The binder, a nanobody, covers a mostly helical surface of bacterial small ribosomal subunit protein uS15, where nonpolar and charged side chains lie beside a loop near the end of the chain.

Target sequence: MSLTKEFKADVIKQFGASEKNTGKSEVQVALYTRRISDLTGHLQLHPKDKHSRRGLLMLVAKRKKMLNYVKNIDIDRYRKVIAELDLRK

Starting nanobody: QLQLVESGGGLVQAGGSLRLSCTASGSKFRMGWFRQGPGKEREFVAYINWIGGRTYYADSVKGRFTISRDNAKNTLYLQMNSLKSEDTAVYYCAAKPLTSRGSADVWGKGTRVTVSS

This is the structural model for those sequences.
């Protein structure tokens, strides 16, 4: 499933308004999160699709890497993006 | 500035259905519904995070209520089926809710739902 231009624009508006360079990372995390959600739903219907499962694992790893980057540069930004995306434990 | 306007409240017989709407003046990805019954504190009803596609419901409404969003219209819905007298309350739309605390950044003015027996 692909993301619409309208959805991407809304995500950029939501996360990008505070700082030019820092909003870019949060936007990527949000886009990964939507793709992860879509792919998770696909795998519930097609549990033996190993190609998609590998893709899901790669997306989760990419999101974690980006989240770690944000955490290292600004803990308050990290906490905000975690809260906005419901990624807290 | 974000503004939330609820509609769709009214009087309905027990067992009936009602759909609430909340029109937002801007795009928000975390939204929810809360309600306040007579003499009670405001309580969580339903929550949606559109980015991750997650929904959550209070136990008292699971299986009866459905939260959804129409992105093209910036409209949040609450479909309420199998209504009970206990569902009588003022229902509030909320943006960026904290479901564990019953608080949010922005609240609507509320719409009244009365369920008669």
């Amino acid at each position: 499933m692909s993301l619409t231009k309208e959805f991407k624009a809304d995500v950029i508006k939501q996360f990008g308004a505070s700082e030019k360079n820092t909003g870019k990372s949060e936007v990527q995390v949000a886009l990964y999160t939507r793709r992860i959600s879509d792919l998770t739903g696909h795998l519930q219907l097609h549990p033996k699709d190993k190609h998609s499962r590998r893709g899901l694992l790669m997306l989760v790893a990419k999101r974690k890497k980006m989240l770690n980057y944000v955490k290292n540069i600004d803990i308050d930004r990290y906490r905000k993006v975690i809260a906005e995306l419901d990624l807290r434990k | 500035q974000l503004q939330l306007v609820e509609s769709g409240g009214g009087l309905v017989q027990a067992g009936g259905s009602l759909r609430l709407s909340c029109t937002a003046s801007g795009s928000k990805f975390r939204m929810g519904w809360f309600r306040q019954g007579p003499g009670k504190e405001r309580e969580f009803v339903a929550y949606i995070n559109w980015i991750g596609g997650r929904t959550y419901y209070a136990d008292s409404v699971k299986g009866r209520f459905t939260i959804s969003r129409d992105n093209a219209k910036n409209t949040l819905y609450l479909q309420m089926n199998s209504l009970k007298s206990e569902d009588t309350a003022v229902y509030y739309c909320a943006a960026k809710p904290l479901t564990s605390r019953g608080s949010a950044d922005v609240w609507g003015k509320g719409t009244r739902v009365t369920v008669s027996s």

All structures here are models, and every outcome is a prediction computed from them, not a measurement. Numbering runs sequentially along each chain, without an antibody scheme, and residues are the binder's unless assigned to the target. The starting nanobody is the first running best.

Problem: Ser27 hydrogen-bonds to target Asp10, and Phe29 rests against target Phe7, Asp10, Val11 and Gln14. What follows from changing serine 27 to lysine and phenylalanine 29 to valine?

Solution: The pair is predicted to destabilize the complex and is dropped. The variant cannot be placed reliably on the target, so contacts offer no explanation.

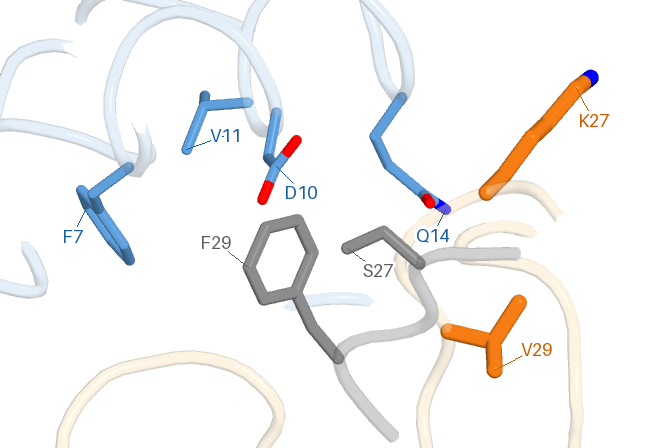
Lys27 and Val29 are overlaid on the earlier pose near target Phe7, Asp10, Val11 and Gln14, with old side chains gray, new ones orange and target residues blue. Dashes in these pictures mark polar contacts in a single prediction; only those that persist from model to model count as bonds in the text.

Problem: Asn49 hydrogen-bonds to the target's Asp86 and Glu84 backbone, while Lys96 forms a salt bridge with that glutamate. How do asparagine 49 to phenylalanine and lysine 96 to leucine fare?

Solution: They score below the running best, which stays. The binding geometry is uncertain, but neither nonpolar side chain could supply those polar bonds.

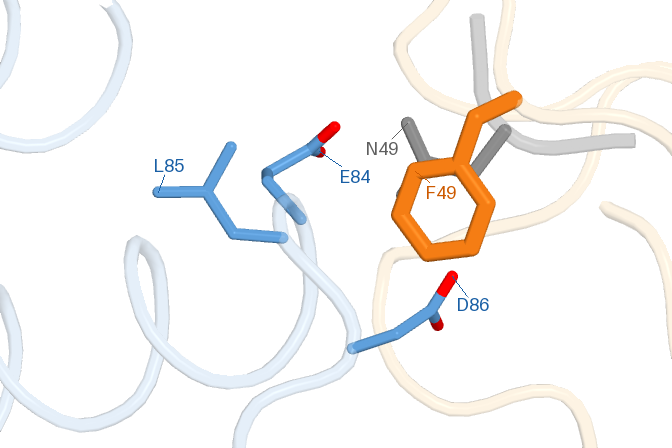
Phe49 is overlaid on the earlier pose beside target Glu84, Leu85 and Asp86.

Problem: Lys28 grazes target Gln14, and Phe29 lies on the target's first helix. What about lysine 28 to threonine with phenylalanine 29 to leucine?

Solution: Predicted to stabilize the complex, these replacements become the running best. The nanobody shifts, setting Leu29 against target Glu84 and leaving Thr28 without a steady partner. Asn49 gains contact with target Leu85, Tyr56 with target Asp86, and Arg54 with the target's Arg88 backbone. These gains may outweigh the loss of Arg30's salt bridge to target Glu84.

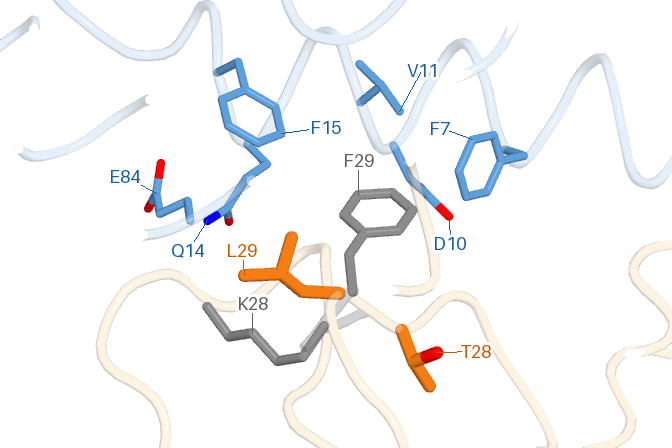
Replacements Thr28 and Leu29 appear with target Phe7, Gln14, Phe15 and Glu84.

Problem: The Gly52 backbone hydrogen-bonds to target Ser37, and Arg54 to the backbone of target Asp86 and Arg88. What comes of glycine 52 to serine and arginine 54 to lysine?

Solution: This variant scores far above the running best and takes its place. Ser52 keeps the backbone bond and adds a hydrogen bond to the target's Leu85 backbone. Lys54 merely rests on target Asp86, and Arg101 loses its contacts with target Lys80 and Glu84. Serine's linking of two target segments plausibly helps, though neither replacement is tested alone.

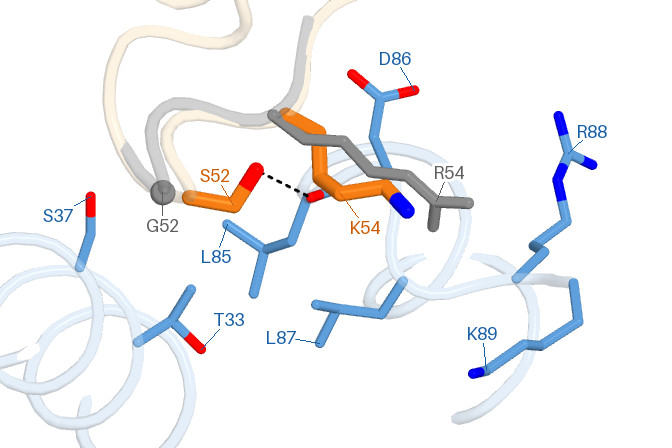
Replacements Ser52 and Lys54 appear with target Ser37, Leu85, Asp86 and Arg88.

Problem: Ser27 now touches target Phe7 as well as Asp10, and Leu29 leans on target Glu84. How does the complex respond to serine 27 to histidine and leucine 29 to lysine?

Solution: Strong destabilization is predicted, and both are discarded. His27 keeps the hydrogen bond to target Asp10, and Lys29 forms a salt bridge with target Glu84. The cost may lie elsewhere, as Tyr47, Trp50 and Leu98 each lose a contact.

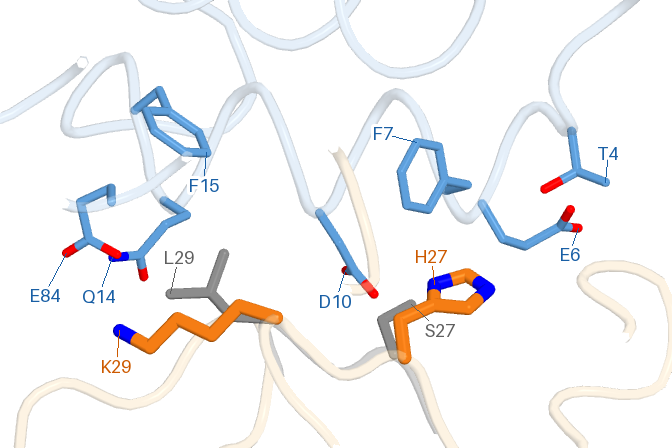
Replacements His27 and Lys29 appear with target Glu6, Phe7, Asp10 and Glu84.

Problem: Leu29 meets target Glu84, and Tyr56 lies against target Asp86. Where do leucine 29 to tyrosine and tyrosine 56 to lysine rank?

Solution: They score below the running best and are set aside. Tyr29 keeps contact with target Glu84 and hydrogen-bonds to its backbone, while Lys56 only brushes target Asp86. These contacts do not clearly explain the decline.

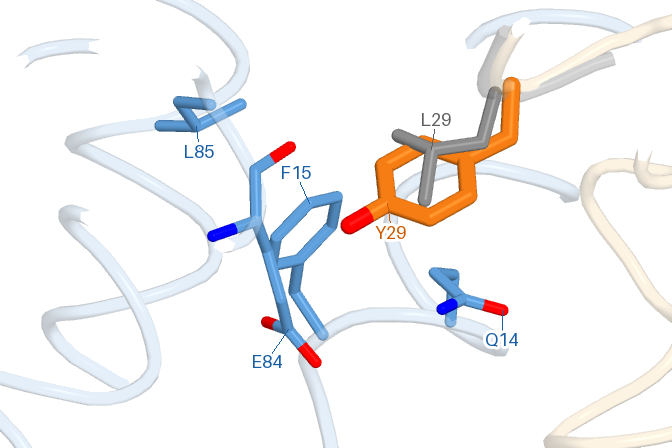
Replacement Tyr29 is shown with target Gln14, Phe15, Glu84 and Leu85.

Problem: Tyr47 hydrogen-bonds to target Asp86, while Trp50 rests on target Phe7 and bonds through its backbone to target Arg34. What do tyrosine 47 to glutamate and tryptophan 50 to tyrosine do?

Solution: They are predicted to destabilize the complex, so the running best stands. Glu47 finds no lasting partner, and Tyr50 keeps the backbone bond but loses target Phe7. Although Tyr56 gains a bond to target Asp86, glutamate probably suits that acidic neighborhood poorly, and the smaller ring at 50 may lack reach.

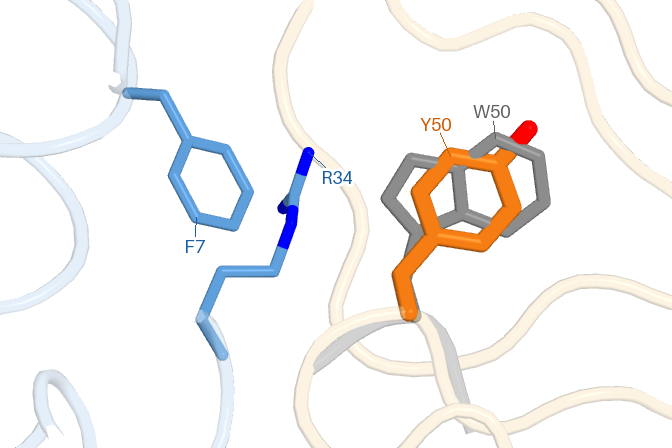
Replacement Tyr50 is shown with target Phe7 and Arg34.

Problem: Ile51 nestles among target Phe15, Thr33, Arg34 and Leu85, and Thr99 touches target Asp10 and Lys13. What happens with isoleucine 51 to tryptophan and threonine 99 to glutamine?

Solution: The variant scores far below the running best and is dropped. No dependable arrangement emerges, but tryptophan may be too bulky for the space between the target's helices.

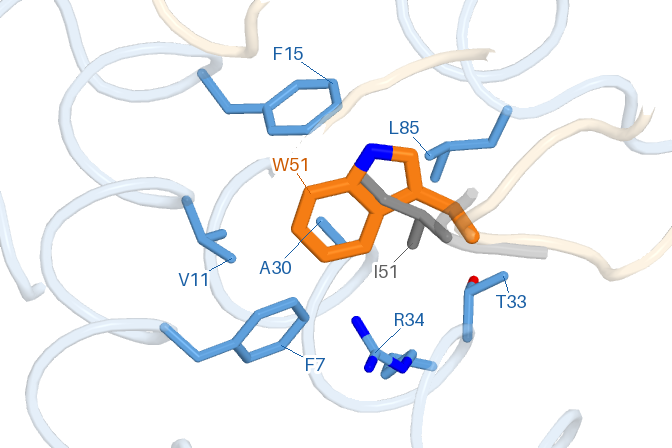
Replacement Trp51 is shown with target Phe15, Thr33, Arg34 and Leu85.

Problem: Arg30 bonds to the target's Ala83 backbone and forms a salt bridge with target Asp86, while Ile51 sits between the helices. How do arginine 30 to serine and isoleucine 51 to leucine compare?

Solution: The pair is predicted to destabilize the complex greatly and is not kept. Ser30 holds no steady contact, Leu51 touches target Ala30 in place of Thr33 and Arg34, and Trp50 loses its backbone bond. Both the missing charge and the altered branching could matter.

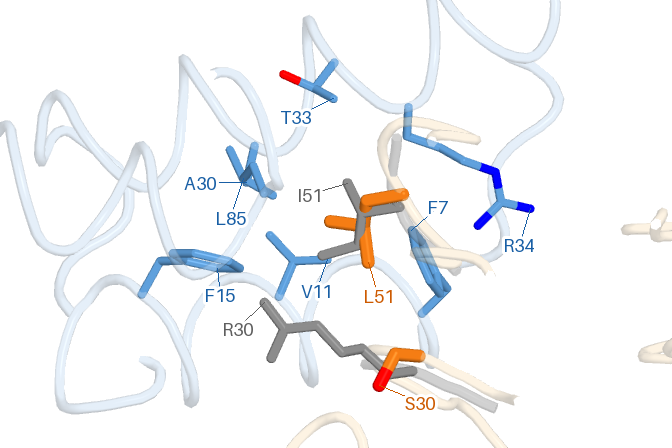
Replacements Ser30 and Leu51 appear with target Phe15, Ala30, Thr33 and Leu85.

Problem: Lys54 and Tyr56 both lie against target Asp86. What results from lysine 54 to arginine and tyrosine 56 to histidine?

Solution: This round scores above the running best, and both replacements carry forward. The restored Arg54 hydrogen-bonds to the target's Asp86 backbone and extends to target Leu87, while His56 only skims Asp86. The Thr99 backbone also gains a bond to target Gln14. Arginine's broad, hydrogen-bonding tip may fit the target's loop better than lysine's, which would suggest that the earlier gain came despite Lys54.

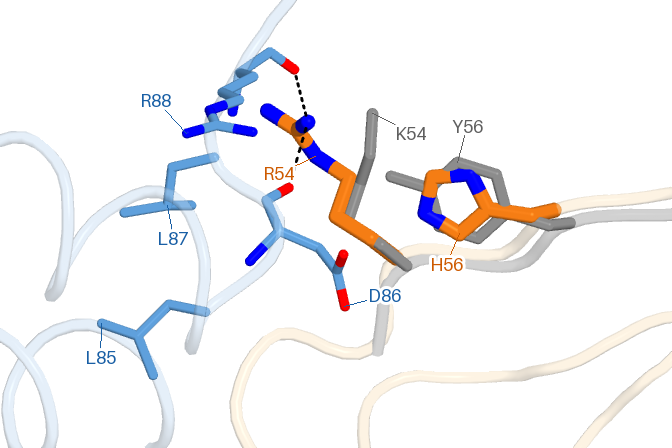
Replacements Arg54 and His56 appear with target Leu85 through Arg88.

Problem: Ile51 now also reaches target Phe7, and Arg54 lies along target Asp86 and Leu87. What about isoleucine 51 to tryptophan with arginine 54 to methionine?

Solution: A large predicted destabilization leaves the running best in place. The variant's placement is unreliable, but crowding at 51 is again plausible, and methionine cannot donate arginine's hydrogen bond.

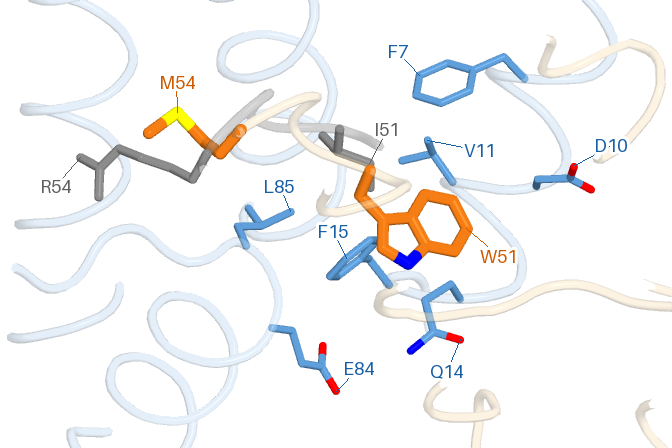
Replacements Trp51 and Met54 appear with target Phe7, Phe15, Glu84 and Leu85.

Problem: Leu29 now only grazes target Gln14, Phe15 and Glu84, while Trp50 meets target Phe7. How do leucine 29 to lysine and tryptophan 50 to tyrosine fare?

Solution: They score far below the running best and are discarded. Lys29 forms a salt bridge with target Glu84, but neither Tyr50 nor Ser27 rests on target Phe7, and Thr99 loses its bond. The new charge pair apparently cannot offset looser contact with the first helix.

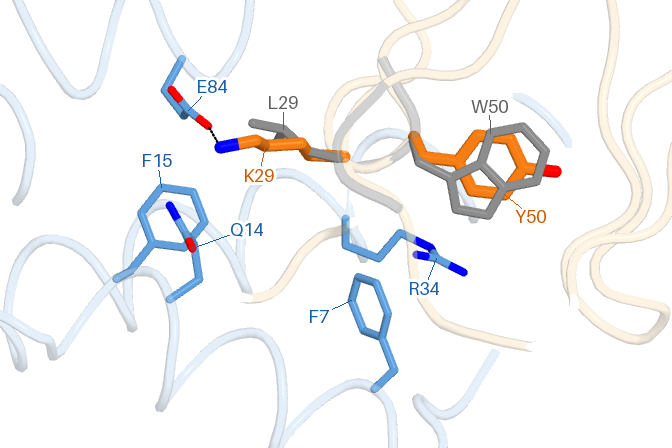
Replacements Lys29 and Tyr50 appear with target Phe7, Arg34 and Glu84.

Problem: Arg30 pairs with the charge of target Asp86, and Arg54 bonds to that residue's backbone. What follows from arginine 30 to tyrosine and arginine 54 to leucine?

Solution: They are predicted to destabilize the complex sharply, so the arginines stay. Tyr30 hydrogen-bonds to the backbone of target Ala83 and Glu84, and Leu54 touches target Asp86. Losing both arginines' polar links to that aspartate probably hurts, as may the contacts lost by Trp50 and Thr99.

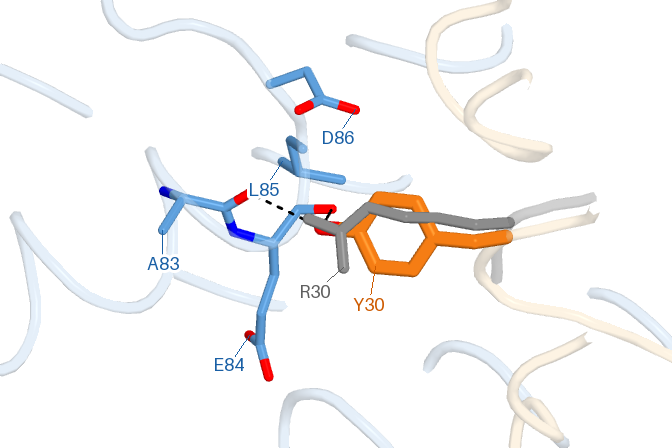
Replacement Tyr30 is shown with target Ala83 through Asp86.

Problem: Asn49 engages target Glu84, Leu85 and Asp86, and Trp50 contacts target Phe7 and Arg34. Where do asparagine 49 to phenylalanine and tryptophan 50 to lysine rank?

Solution: Scoring far below the running best, they are dropped. No trustworthy geometry is available, though giving up asparagine's hydrogen bonds and tryptophan's broad ring is a likely cost.

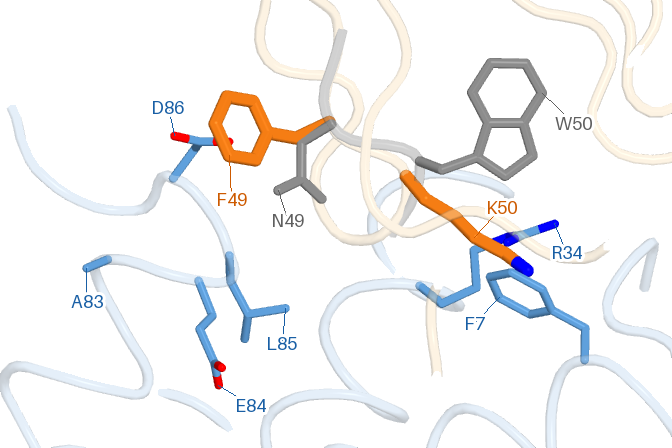
Phe49 and Lys50 are overlaid on the earlier pose near target Phe7, Arg34, Glu84 and Asp86.

Problem: Thr28 brushes target Phe7, and Leu29 sits lightly by target Gln14, Phe15 and Glu84. What do threonine 28 to isoleucine and leucine 29 to phenylalanine do?

Solution: They are predicted to destabilize the complex and are not kept. Ile28 has no steady partner, while Phe29 settles against target Phe15 and Glu84. Ser27 and Trp50 both leave target Phe7, and Trp50 loses its backbone bond, suggesting that the added bulk displaces neighbors.

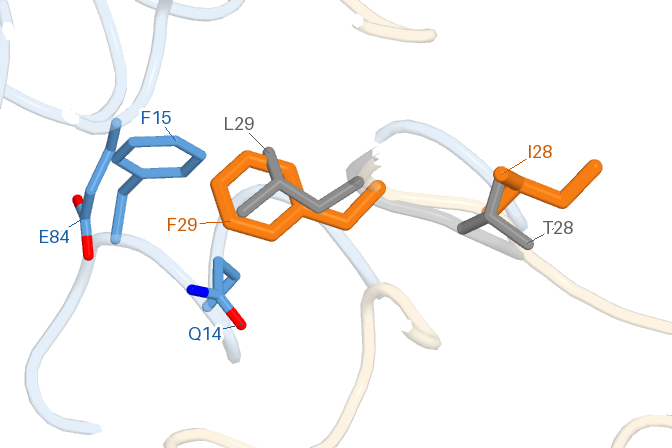
Replacements Ile28 and Phe29 appear with target Gln14, Phe15 and Glu84.

Problem: Ser27 hydrogen-bonds to target Asp10, and Thr28 just reaches target Phe7. What comes of serine 27 to aspartate and threonine 28 to serine?

Solution: The variant scores below the running best, which is retained. Asp27 puts a negative charge beside target Asp10, probably trading a hydrogen bond for repulsion. Ser28 makes no lasting contact, and Trp50 and Thr99 each lose one.

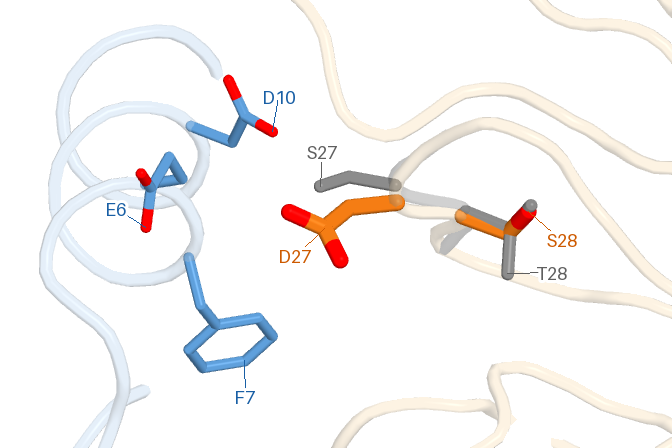
Replacements Asp27 and Ser28 appear with target Glu6, Phe7 and Asp10.

The best design overall comes from round ten and carries lysine 28 to threonine, phenylalanine 29 to leucine, glycine 52 to serine and tyrosine 56 to histidine. It scores far above the start, with a confidently predicted interface.

Final nanobody: QLQLVESGGGLVQAGGSLRLSCTASGSTLRMGWFRQGPGKEREFVAYINWISGRTHYADSVKGRFTISRDNAKNTLYLQMNSLKSEDTAVYYCAAKPLTSRGSADVWGKGTRVTVSS

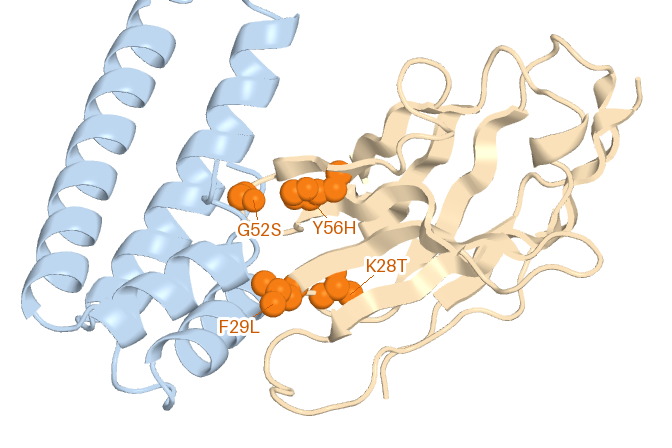
The final complex is shown with the target pale blue, the binder pale orange and side chains that differ from the start as orange spheres.

The predictions favor nonpolar side chains of the right shape against the target's helices: Ile51 among target Phe7, Phe15 and Leu85, Trp50 on target Phe7, and Leu98 along the first helix. Around target Asp86 and the adjoining backbone, they favor positive charge and hydrogen-bond donors, supplied by Arg30, Arg54, Tyr47 and Asn49. Small hydroxyl side chains suit position 27, beside target Asp10, and position 52, between target Ser37 and Leu85.

Because replacements come in pairs, these preferences are inferences. With that caution, the predictions favor avoiding bulky rings at 49 and 51, acids at 27 and 47, the loss of Arg30 or Trp50, and new contacts at 29 that cost contacts elsewhere.